# Fitting a nanobody to a DUF6916 protein

The surface this nanobody covers is mostly β-strand, with a loop alongside, and it mixes small, aromatic and charged side chains. It belongs to a DUF6916 domain-containing protein from Roseovarius.

Target sequence: MKLTAALFEPHVGEDIIVHLDDGTPFPLKLENVNRATGPTAQGPDTDAADCTVFSLGLAGPPQPVIKALTYPMTLPGHDPIHLFISPHAQDDDATYYNIAVT

Starting nanobody: EVQLLESGGGLVQPGGSLRLSCAASGRSISRGSSAWFRQAPGKERELVSEIGLDGRTTYADSVKGRFTISRDNSKNTLYLQMNSLKPEDTAVYYCNALGAKGMRFTDYWGQGTLVTVSS

Co-folded model of the target and the binder:
């Protein structure tokens, strides 16, 4: 199945559930969807519903920090998908993660 | 608000070793990805090695097996151990660290330290 930016954009502000190796649900808030621009974008422009090159910004608690890995993830109303996520940066309030979809 | 200061560069013969240090002040270097970049004369700046928030490391193919990135959180310092140095490793080496304030991310850069590998 081909993932698109449009799949995620309605869920900005909602949790995506990362399913850890031990089965623990780990909610991360979807903060933004960043569409790719320029020659690497799919289709004739980045406004298309089928934009397939994009990134997701997510926020979770400051601890624990989950390791960079591919996990099953549940988007509300959808079957689980497998995405590579990495911890990007941290402040006192949160750990921020990035998912790059190419 | 993050300041990075590289040190440990110098002149070394081929096959030699150097250890670069990047002392950070302000926020903790452990709160984001950190990296070493280098720029040789007339070339684009290139990624040498990166250490992630979770401690995962990556290396450019040209330095794998010779260079080791590490971070000492108690000293707020990033290191690059460079072994088996070659003339093509000659470059200005830059420390890079990522900081966050909410979803606002800032790349911080040092001023660079020169490494010259020559017989």
């Amino acid at each position: 199945m081909k993932l698109t930016a449009a799949l995620f954009e309605p869920h900005v502000g909602e949790d995506i559930i990362v399913h850890l190796d031990d089965g623990t649900p780990f909610p991360l808030k979807l903060e933004n969807v960043n569409r790719a621009t320029g020659p690497t974008a799919q289709g004739p422009d980045t406004d298309a519903a089928d934009c397939t090159v994009f990134s997701l910004g997510l926020a979770g608690p400051p601890q624990p920090v989950i390791k960079a890995l591919t996990y099953p993830m549940t988007l509300p109303g959808h079957d689980p998908i497998h995405l590579f996520i990495s911890p990007h940066a941290q402040d006192d309030d949160a750990t921020y993660y990035n998912i790059a979809v190419t | 608000e993050v300041q990075l200061l590289e040190s440990g560069g110098g002149l070394v013969q081929p096959g030699g070793s150097l250890r670069l240090s990047c002392a950070a002040s302000g926020r903790s270097i452990s709160r984001g990805s950190s990296a070493w970049f280098r720029q040789a004369p007339g070339k684009e700046r290139e990624l040498v090695s990166e250490i992630g928030l979770d401690g995962r490391t990556t290396y450019a193919d040209s330095v794998k097996g010779r260079f080791t990135i590490s971070r000492d959180n108690s000293k707020n310092t990033l290191y690059l151990q460079m072994n088996s140095l070659k003339p093509e490793d000659t470059a200005v080496y830059y420390c890079n660290a990522l900081g966050a304030k909410g979803m606002r991310f800032t790349d911080y850069w040092g001023q660079g330290t020169l490494v010259t590998v020559s017989s």

At the outset, the binder's CDR1 loop lies along the target strand bearing His88, Ala89 and Gln90. CDR2 reaches target Val65, Lys67, Ala68 and Pro87, while CDR3 gathers around target Tyr96. Numbering is sequential along each chain and follows no antibody scheme. All structures and changes in binding here are computed, not measured.

## CDR1 and CDR2 beside the target strand

How would you characterise the effect of Gly32Ser + Asp54Ser on binding? Very unfavourable: predicted binding suffers badly. In the starting design, Gly32 grazes target His88 and Ala89, while Asp54 rests against target Lys67 and Pro87 and hydrogen-bonds to the Ala68 backbone. The variant cannot be placed reliably. Serine may be too short to keep that bond, or may crowd position 32.

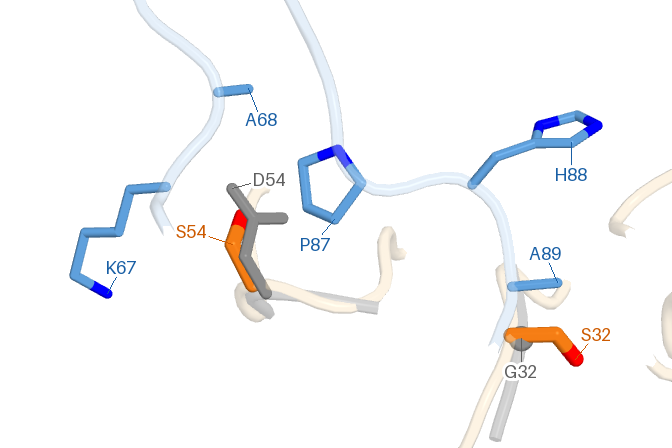
Asp54Ser + Gly32Ser laid onto the earlier pose near target Lys67, Ala68 and His88, with old side chains gray, new ones orange and target residues blue. Throughout, dashed lines are the polar contacts of just the one model drawn; the text counts only contacts that most of the models share.

In what direction, if any, would Gly32Ser + Ser33Ile + Leu53Glu move binding? Steeply downward, by prediction. Ser33 originally shares a backbone hydrogen bond with target His88, and Leu53 nestles among target Val65, Pro87, Ala89 and Gln90. No convincing complex emerges afterwards. Burying a charge in that largely nonpolar patch is a plausible cost, though the mutations cannot be separated.

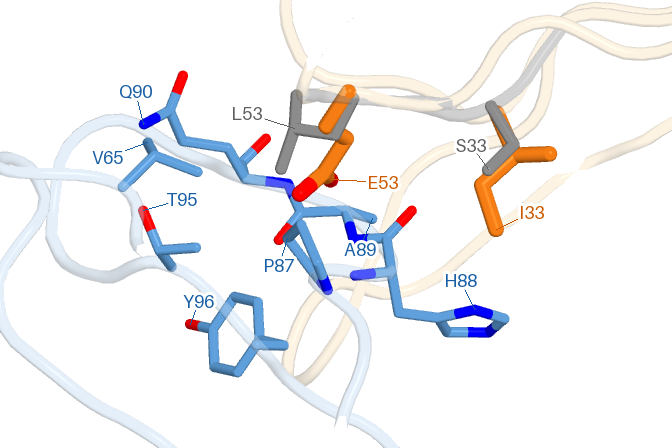
Leu53Glu + Ser33Ile laid onto the earlier pose beside target Val65, Pro87 and His88.

Does Arg31Ser + Leu53Tyr + Gly102Tyr favour binding or disfavour it? It strongly disfavours predicted binding. Serine cannot reproduce the salt bridge from Arg31 to target Asp92. The tyrosines may overfill the Leu53 site and disturb the hydrogen bond from the Gly102 backbone to target Asp91, but there is no dependable structure to check.

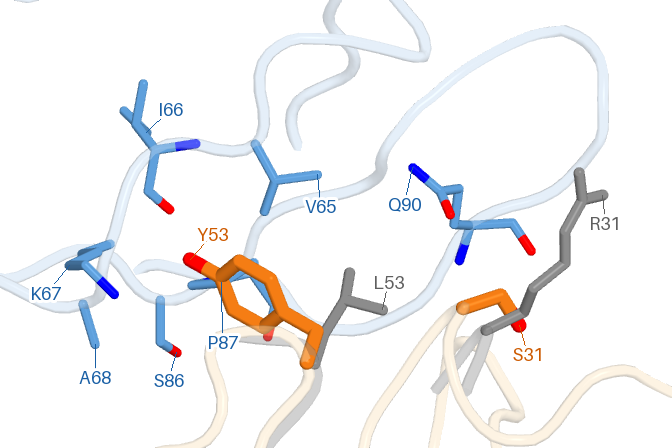
Leu53Tyr + Arg31Ser overlaid on the earlier pose near target Val65, Pro87 and Gln90.

Is binding better after Ser33Gln + Leu53His, or not? It is not; the prediction is far worse. A longer side chain arrives beside target His88, and a polar ring replaces the leucine that meets target Val65 and Pro87. The binding arrangement becomes uncertain, perhaps because histidine matches this patch poorly in shape and polarity. The starting design remains the current lead.

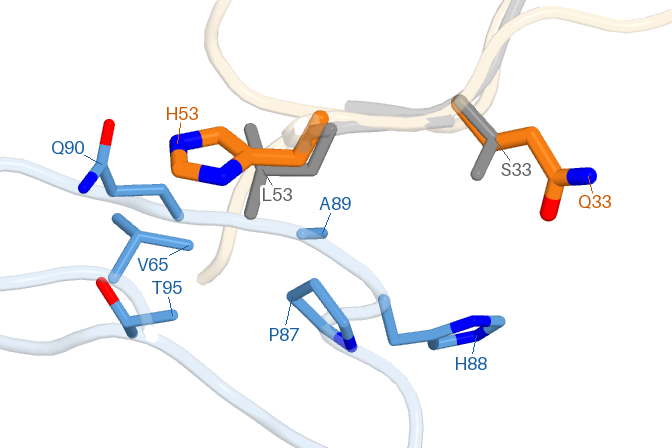
Leu53His + Ser33Gln overlaid on the earlier pose near target Val65, Pro87 and His88.

## The patch around target Tyr96 and His88

What happens to binding in the Arg31Thr + Thr57Ile + Met103Phe variant? It is predicted to go up, and this design becomes the current lead. Phe103 keeps methionine's contacts with target Glu31, Gly57 and Tyr96 and adds Leu58 and Ala59, suggesting that a flat ring covers these strands more fully.

Thr31 gives up the salt bridge but keeps the backbone hydrogen bond to target Gln90. Binder position 57 has no lasting contact before or after, and Asp54 gains a backbone hydrogen bond to target Lys67. The ring is an attractive explanation, but no mutation is tested alone.

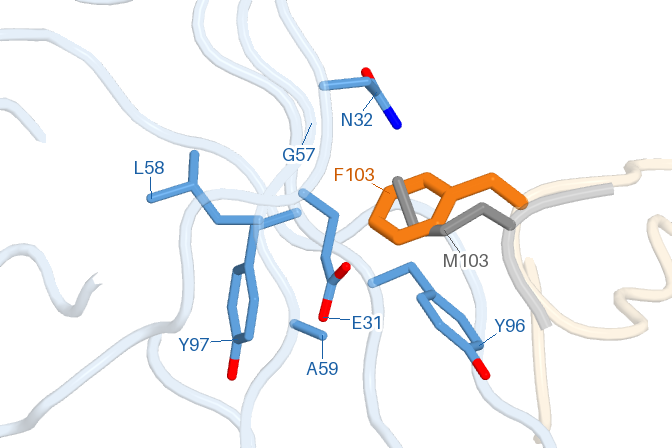
Met103Phe with target Glu31, Gly57, Leu58, Ala59 and Tyr96.

What is the effect of Ser30Ala + Asp54Gly + Phe103Leu? Highly unfavourable for modelled binding. Ser30 only brushes target Gln90, so the other mutations seem likelier causes. Glycine removes the side chain that reaches the target's Ala68 backbone, and leucine offers less surface than the ring beside target Tyr96. The variant finds no reliable placement.

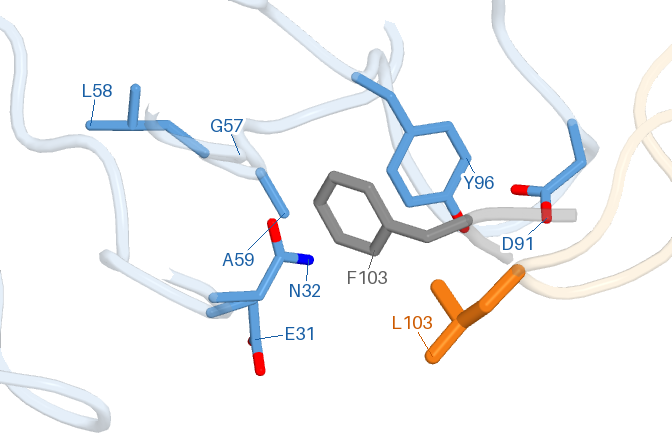
Phe103Leu laid onto the earlier pose among target Glu31, Gly57 and Tyr96.

Which way, if any, would Ser33Ile + Leu53Lys + Leu98Asn move binding? Far downward, the prediction says. Ser33 by now only skims target His88, but Leu53 meets target Val65 and Pro87, and Leu98 lies against target His88 and Ala89. Making one leucine charged and the other polar probably weakens both patches, and no credible complex results.

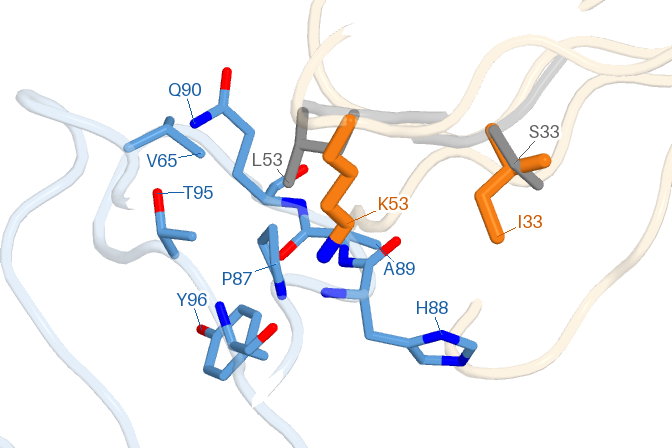
Leu53Lys + Ser33Ile laid onto the earlier pose near target Val65, Pro87 and His88.

Does Ser33Pro + Gly99Phe favour binding or disfavour it? It favours predicted binding, and both mutations join the current lead. Pro33 settles against target His88, which serine hardly reached. Position 99 has no persistent target contact with either residue. Meanwhile Asp54 loses its backbone bond to target Lys67, and Leu98 loses touch with target Ala89. The gain may come from proline's contact or from stiffer loops, since both mutations restrict backbone freedom.

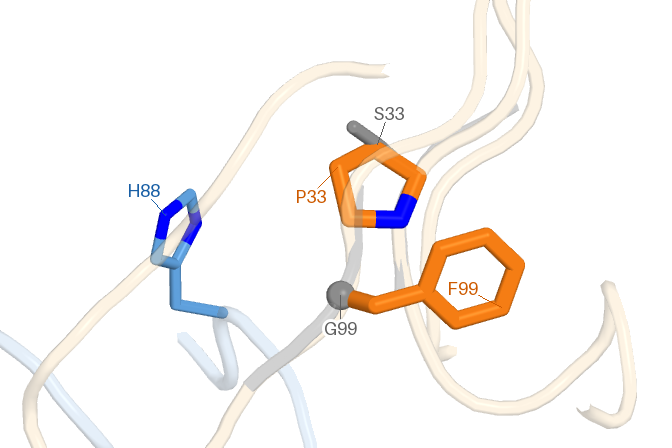
Ser33Pro + Gly99Phe with target His88.

## CDR1, CDR3 and the target's acidic edge

What happens to binding with Gly32Pro + Gly102Arg + Phe105Asp? It is expected to fall sharply. Arginine might seem suited to target Asp91, but Gly102 bonds to that residue through its backbone and may need glycine's flexibility. Asp105 removes a ring lying against target His88, Ala89 and Tyr96, and Pro32 may distort CDR1. Without a trustworthy structure, the cause stays open.

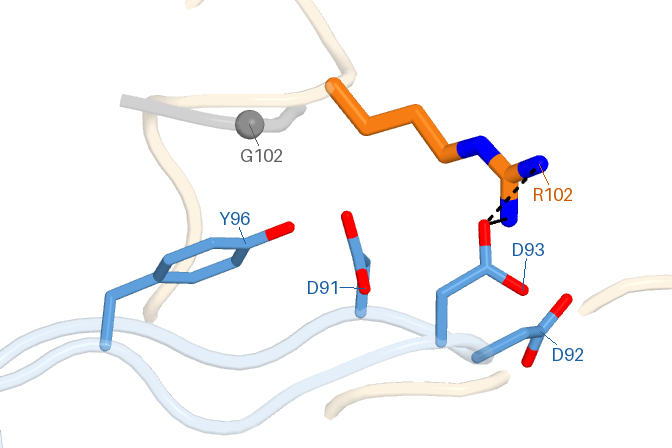
Gly102Arg near target Asp91, Asp92, Asp93 and Tyr96.

How would you characterise Ile29Leu + Arg104Asp? Neutral: predicted binding is about the same, and the current lead is kept. Neither position holds a steady contact with the target, before or after, which may be why even a charge reversal is tolerated. Asp54 loses its contact with target Lys67 at no evident net cost.

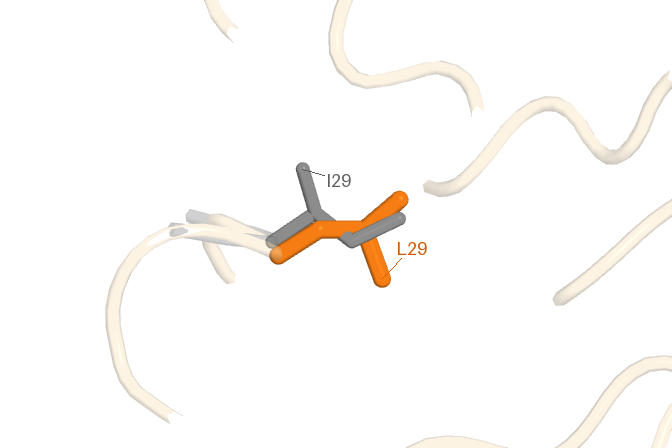
Ile29Leu, with no target residue close enough to draw.

In what direction, if any, would Thr31Arg + Pro33Ser + Ser34Thr move binding? Downward, in the prediction. Arg31 regains its salt bridge with target Asp92, but Ser33 makes only glancing contact with target His88, and position 34 stays out of steady contact. The salt bridge apparently cannot offset whatever is lost, possibly the fit or rigidity of proline.

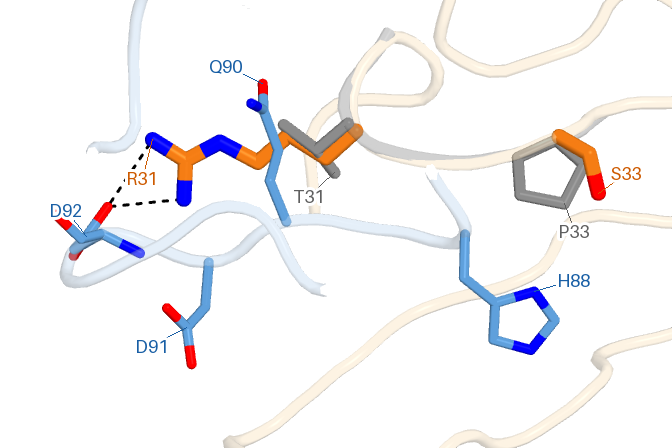
Thr31Arg + Pro33Ser with target His88, Gln90 and Asp92.

Does Thr31Leu + Ala100Leu + Phe103Arg favour binding or disfavour it? It heavily disfavours modelled binding. In the current lead, Thr31 meets target Gln90, the small Ala100 fits against target Ala89 and Tyr96, and Phe103 spreads over the neighbouring strands. The variant has no dependable placement. Leu100 may be too bulky, and arginine may replace the ring poorly despite the nearby target Glu31.

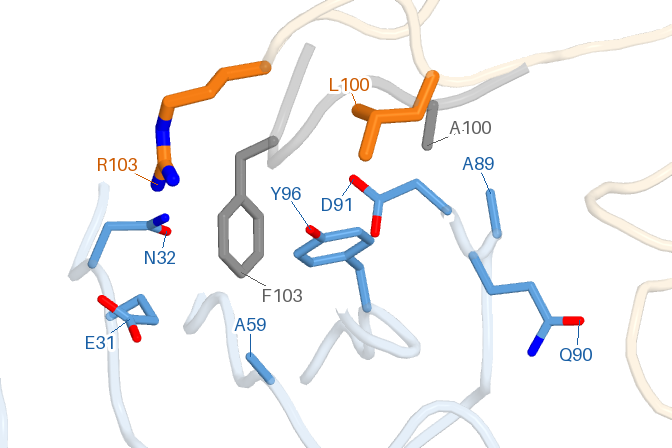
Phe103Arg + Ala100Leu overlaid on the earlier pose near target Glu31, Ala89 and Tyr96.

Is binding better after Phe103Trp + Phe105His, or not? No, it is predicted to be worse. Trp103 gains a hydrogen bond to target Glu31 but loses Ala59. His105 hydrogen-bonds to target His88 but loses Ala89 and Tyr96. Binder Pro33 and Ala100 also loosen from target His88 and Tyr96, respectively. The new hydrogen bonds seem not to repay the lost nonpolar contact.

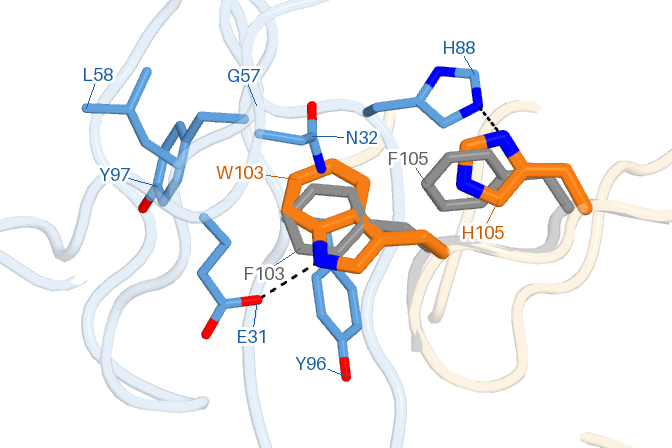
Phe103Trp + Phe105His with target Glu31, His88 and Tyr96.

## The contact loops and their flanking residues

What happens to binding in the Asp54Thr + Leu98Asn + Phe105Gln variant? Predicted binding drops steeply. Threonine may not reach the target's Ala68 backbone as aspartate does, and amides replace both the leucine and the phenylalanine beside target His88. No clear binding arrangement survives, consistent with damage to CDR2, CDR3 or both.

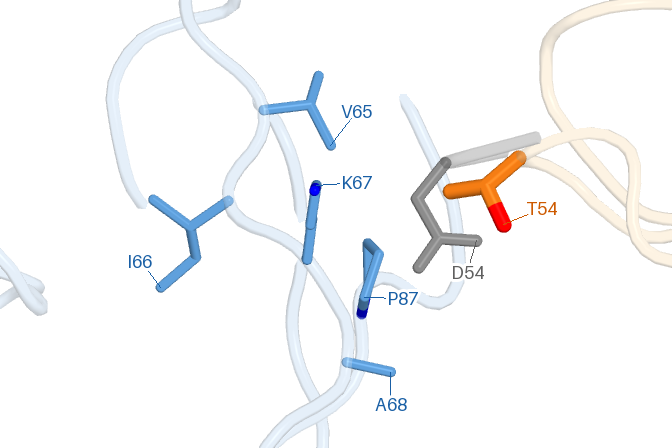
Asp54Thr beside target Lys67, Ala68 and Pro87.

What is the effect of Ile29Leu + Gly52Ala + Gly55Leu? Favourable: predicted binding improves, and this design becomes the current lead. None of these positions makes a lasting target contact before or after, so the contacts do not explain the gain. Ile29Leu has already appeared in a neutral design, which tentatively points to the glycine replacements. They may steady CDR2 on either side of Leu53 and Asp54.

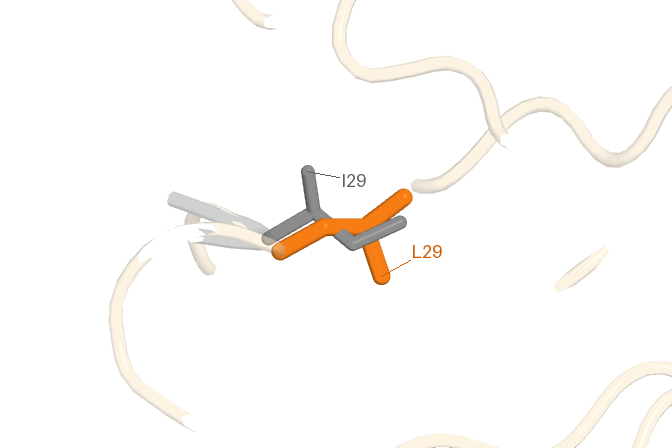
Ile29Leu, with no target residue near enough to be shown.

Which way, if any, would Leu98Met + Ala100Thr + Lys101Tyr move binding? A long way downward, as computed. Beforehand, Leu98 touches target His88, Ala100 sits against target Ala89 and Tyr96, and Lys101 just reaches target Asp91. The new contacts cannot be assigned with confidence. As with Ala100Leu, a larger residue at 100 may crowd the site, although both designs carry other mutations.

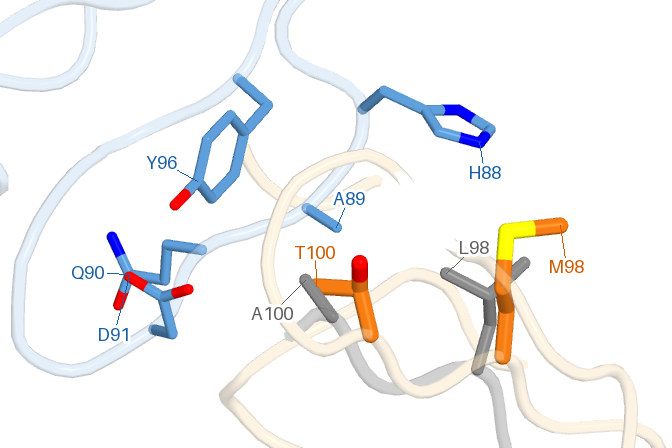
Ala100Thr + Leu98Met near target His88, Ala89 and Tyr96.

Does Pro33Phe + Leu53Thr + Phe105Ser favour binding or disfavour it? It greatly disfavours predicted binding. Pro33 now only grazes target His88 and Ala89, while Leu53 and Phe105 both press against them. Shrinking those two hydrophobic residues to small polar ones probably strips away much of the contact, and Phe33 may not fit. No reliable complex is found.

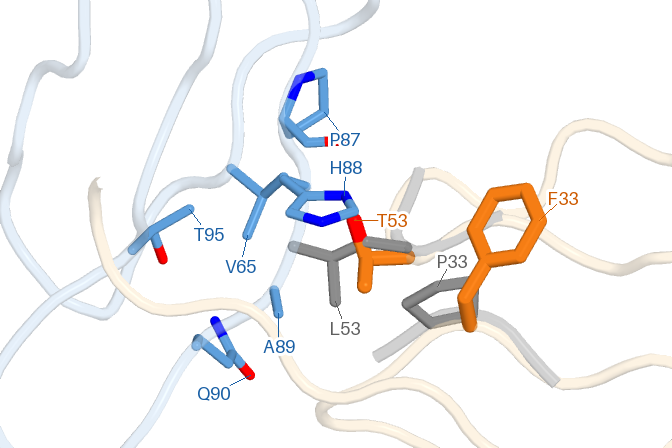
Leu53Thr + Pro33Phe laid onto the earlier pose near target Val65, Pro87 and His88.

Is binding better after Thr31Arg + Pro33Ser + Ala52Gly, or not? No, it is predicted to be far worse. These reversions restore the salt bridge to target Asp92, leave position 33 in faint contact with target His88, and change no steady contact at 52. Such small differences do not explain so large a fall. Added flexibility in CDR1 and CDR2 is one possibility.

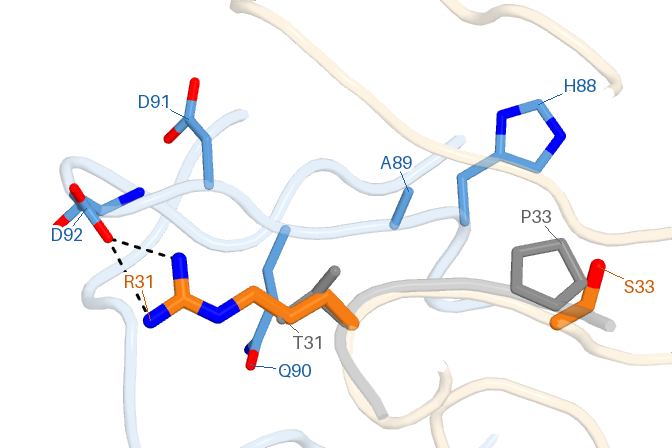
Thr31Arg + Pro33Ser with target His88, Ala89, Gln90 and Asp92.

What happens to binding with Arg27Ser + Pro33Ile + Phe105Asp? It is expected to go down sharply. Arg27 makes only marginal contact with target Gln90 and Asp91, as Pro33 does with target His88 and Ala89. The variant cannot be positioned with confidence. A likely cost is again the exchange of Phe105 for a carboxylate beside target Ala89 and Tyr96, though losing proline may contribute.

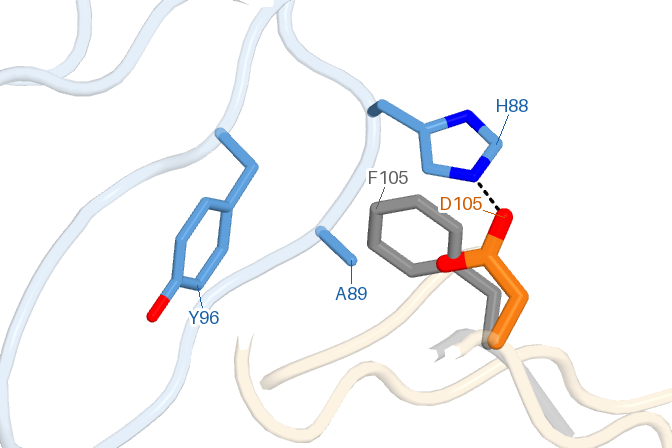
Phe105Asp with target His88, Ala89 and Tyr96.

## The whole interface

The best design carries Ile29Leu + Arg31Thr + Ser33Pro + Gly52Ala + Gly55Leu + Thr57Ile + Gly99Phe + Met103Phe. Its predicted binding is far better than that of the starting nanobody, and its interface is modelled with confidence.

Final sequence: EVQLLESGGGLVQPGGSLRLSCAASGRSLSTGPSAWFRQAPGKERELVSEIALDLRITYADSVKGRFTISRDNSKNTLYLQMNSLKPEDTAVYYCNALFAKGFRFTDYWGQGTLVTVSS

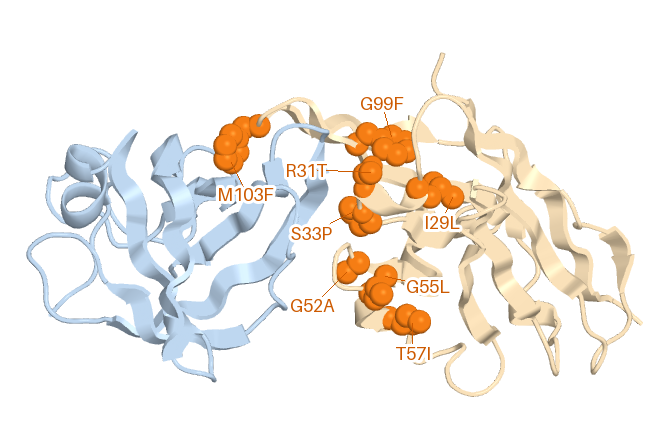
The final complex, with the target pale blue, the binder pale orange and side chains that differ from the start as orange spheres.

The predictions favour a binder that covers the target's strands with well-fitted hydrophobic side chains. That means leucine at 53 against target Val65 and Pro87, leucine at 98 against target His88, and a small alanine at 100 beside target Ala89 and Tyr96. Phenylalanine is preferred both at 103, over target Gly57 to Ala59, and at 105, against target His88, Ala89 and Tyr96.

Around this core, the favoured designs keep hydrogen bonds from Asp54 to the target's Ala68 backbone, and from the backbones of Thr31 and Gly102 to target Gln90 and Asp91. Proline at 33 and replacements for glycine at 52, 55 and 99 accompany predicted gains, perhaps by holding the loops in shape.

The predictions disfavour designs that put polar or charged residues at 53 or 105, enlarge Ala100, or replace Gly32, Asp54, Leu98 or Gly102. They also disfavour giving up Pro33 or a phenylalanine in return for an extra salt bridge or hydrogen bond. Because every design changes several residues together, each of these preferences is inferred from combinations.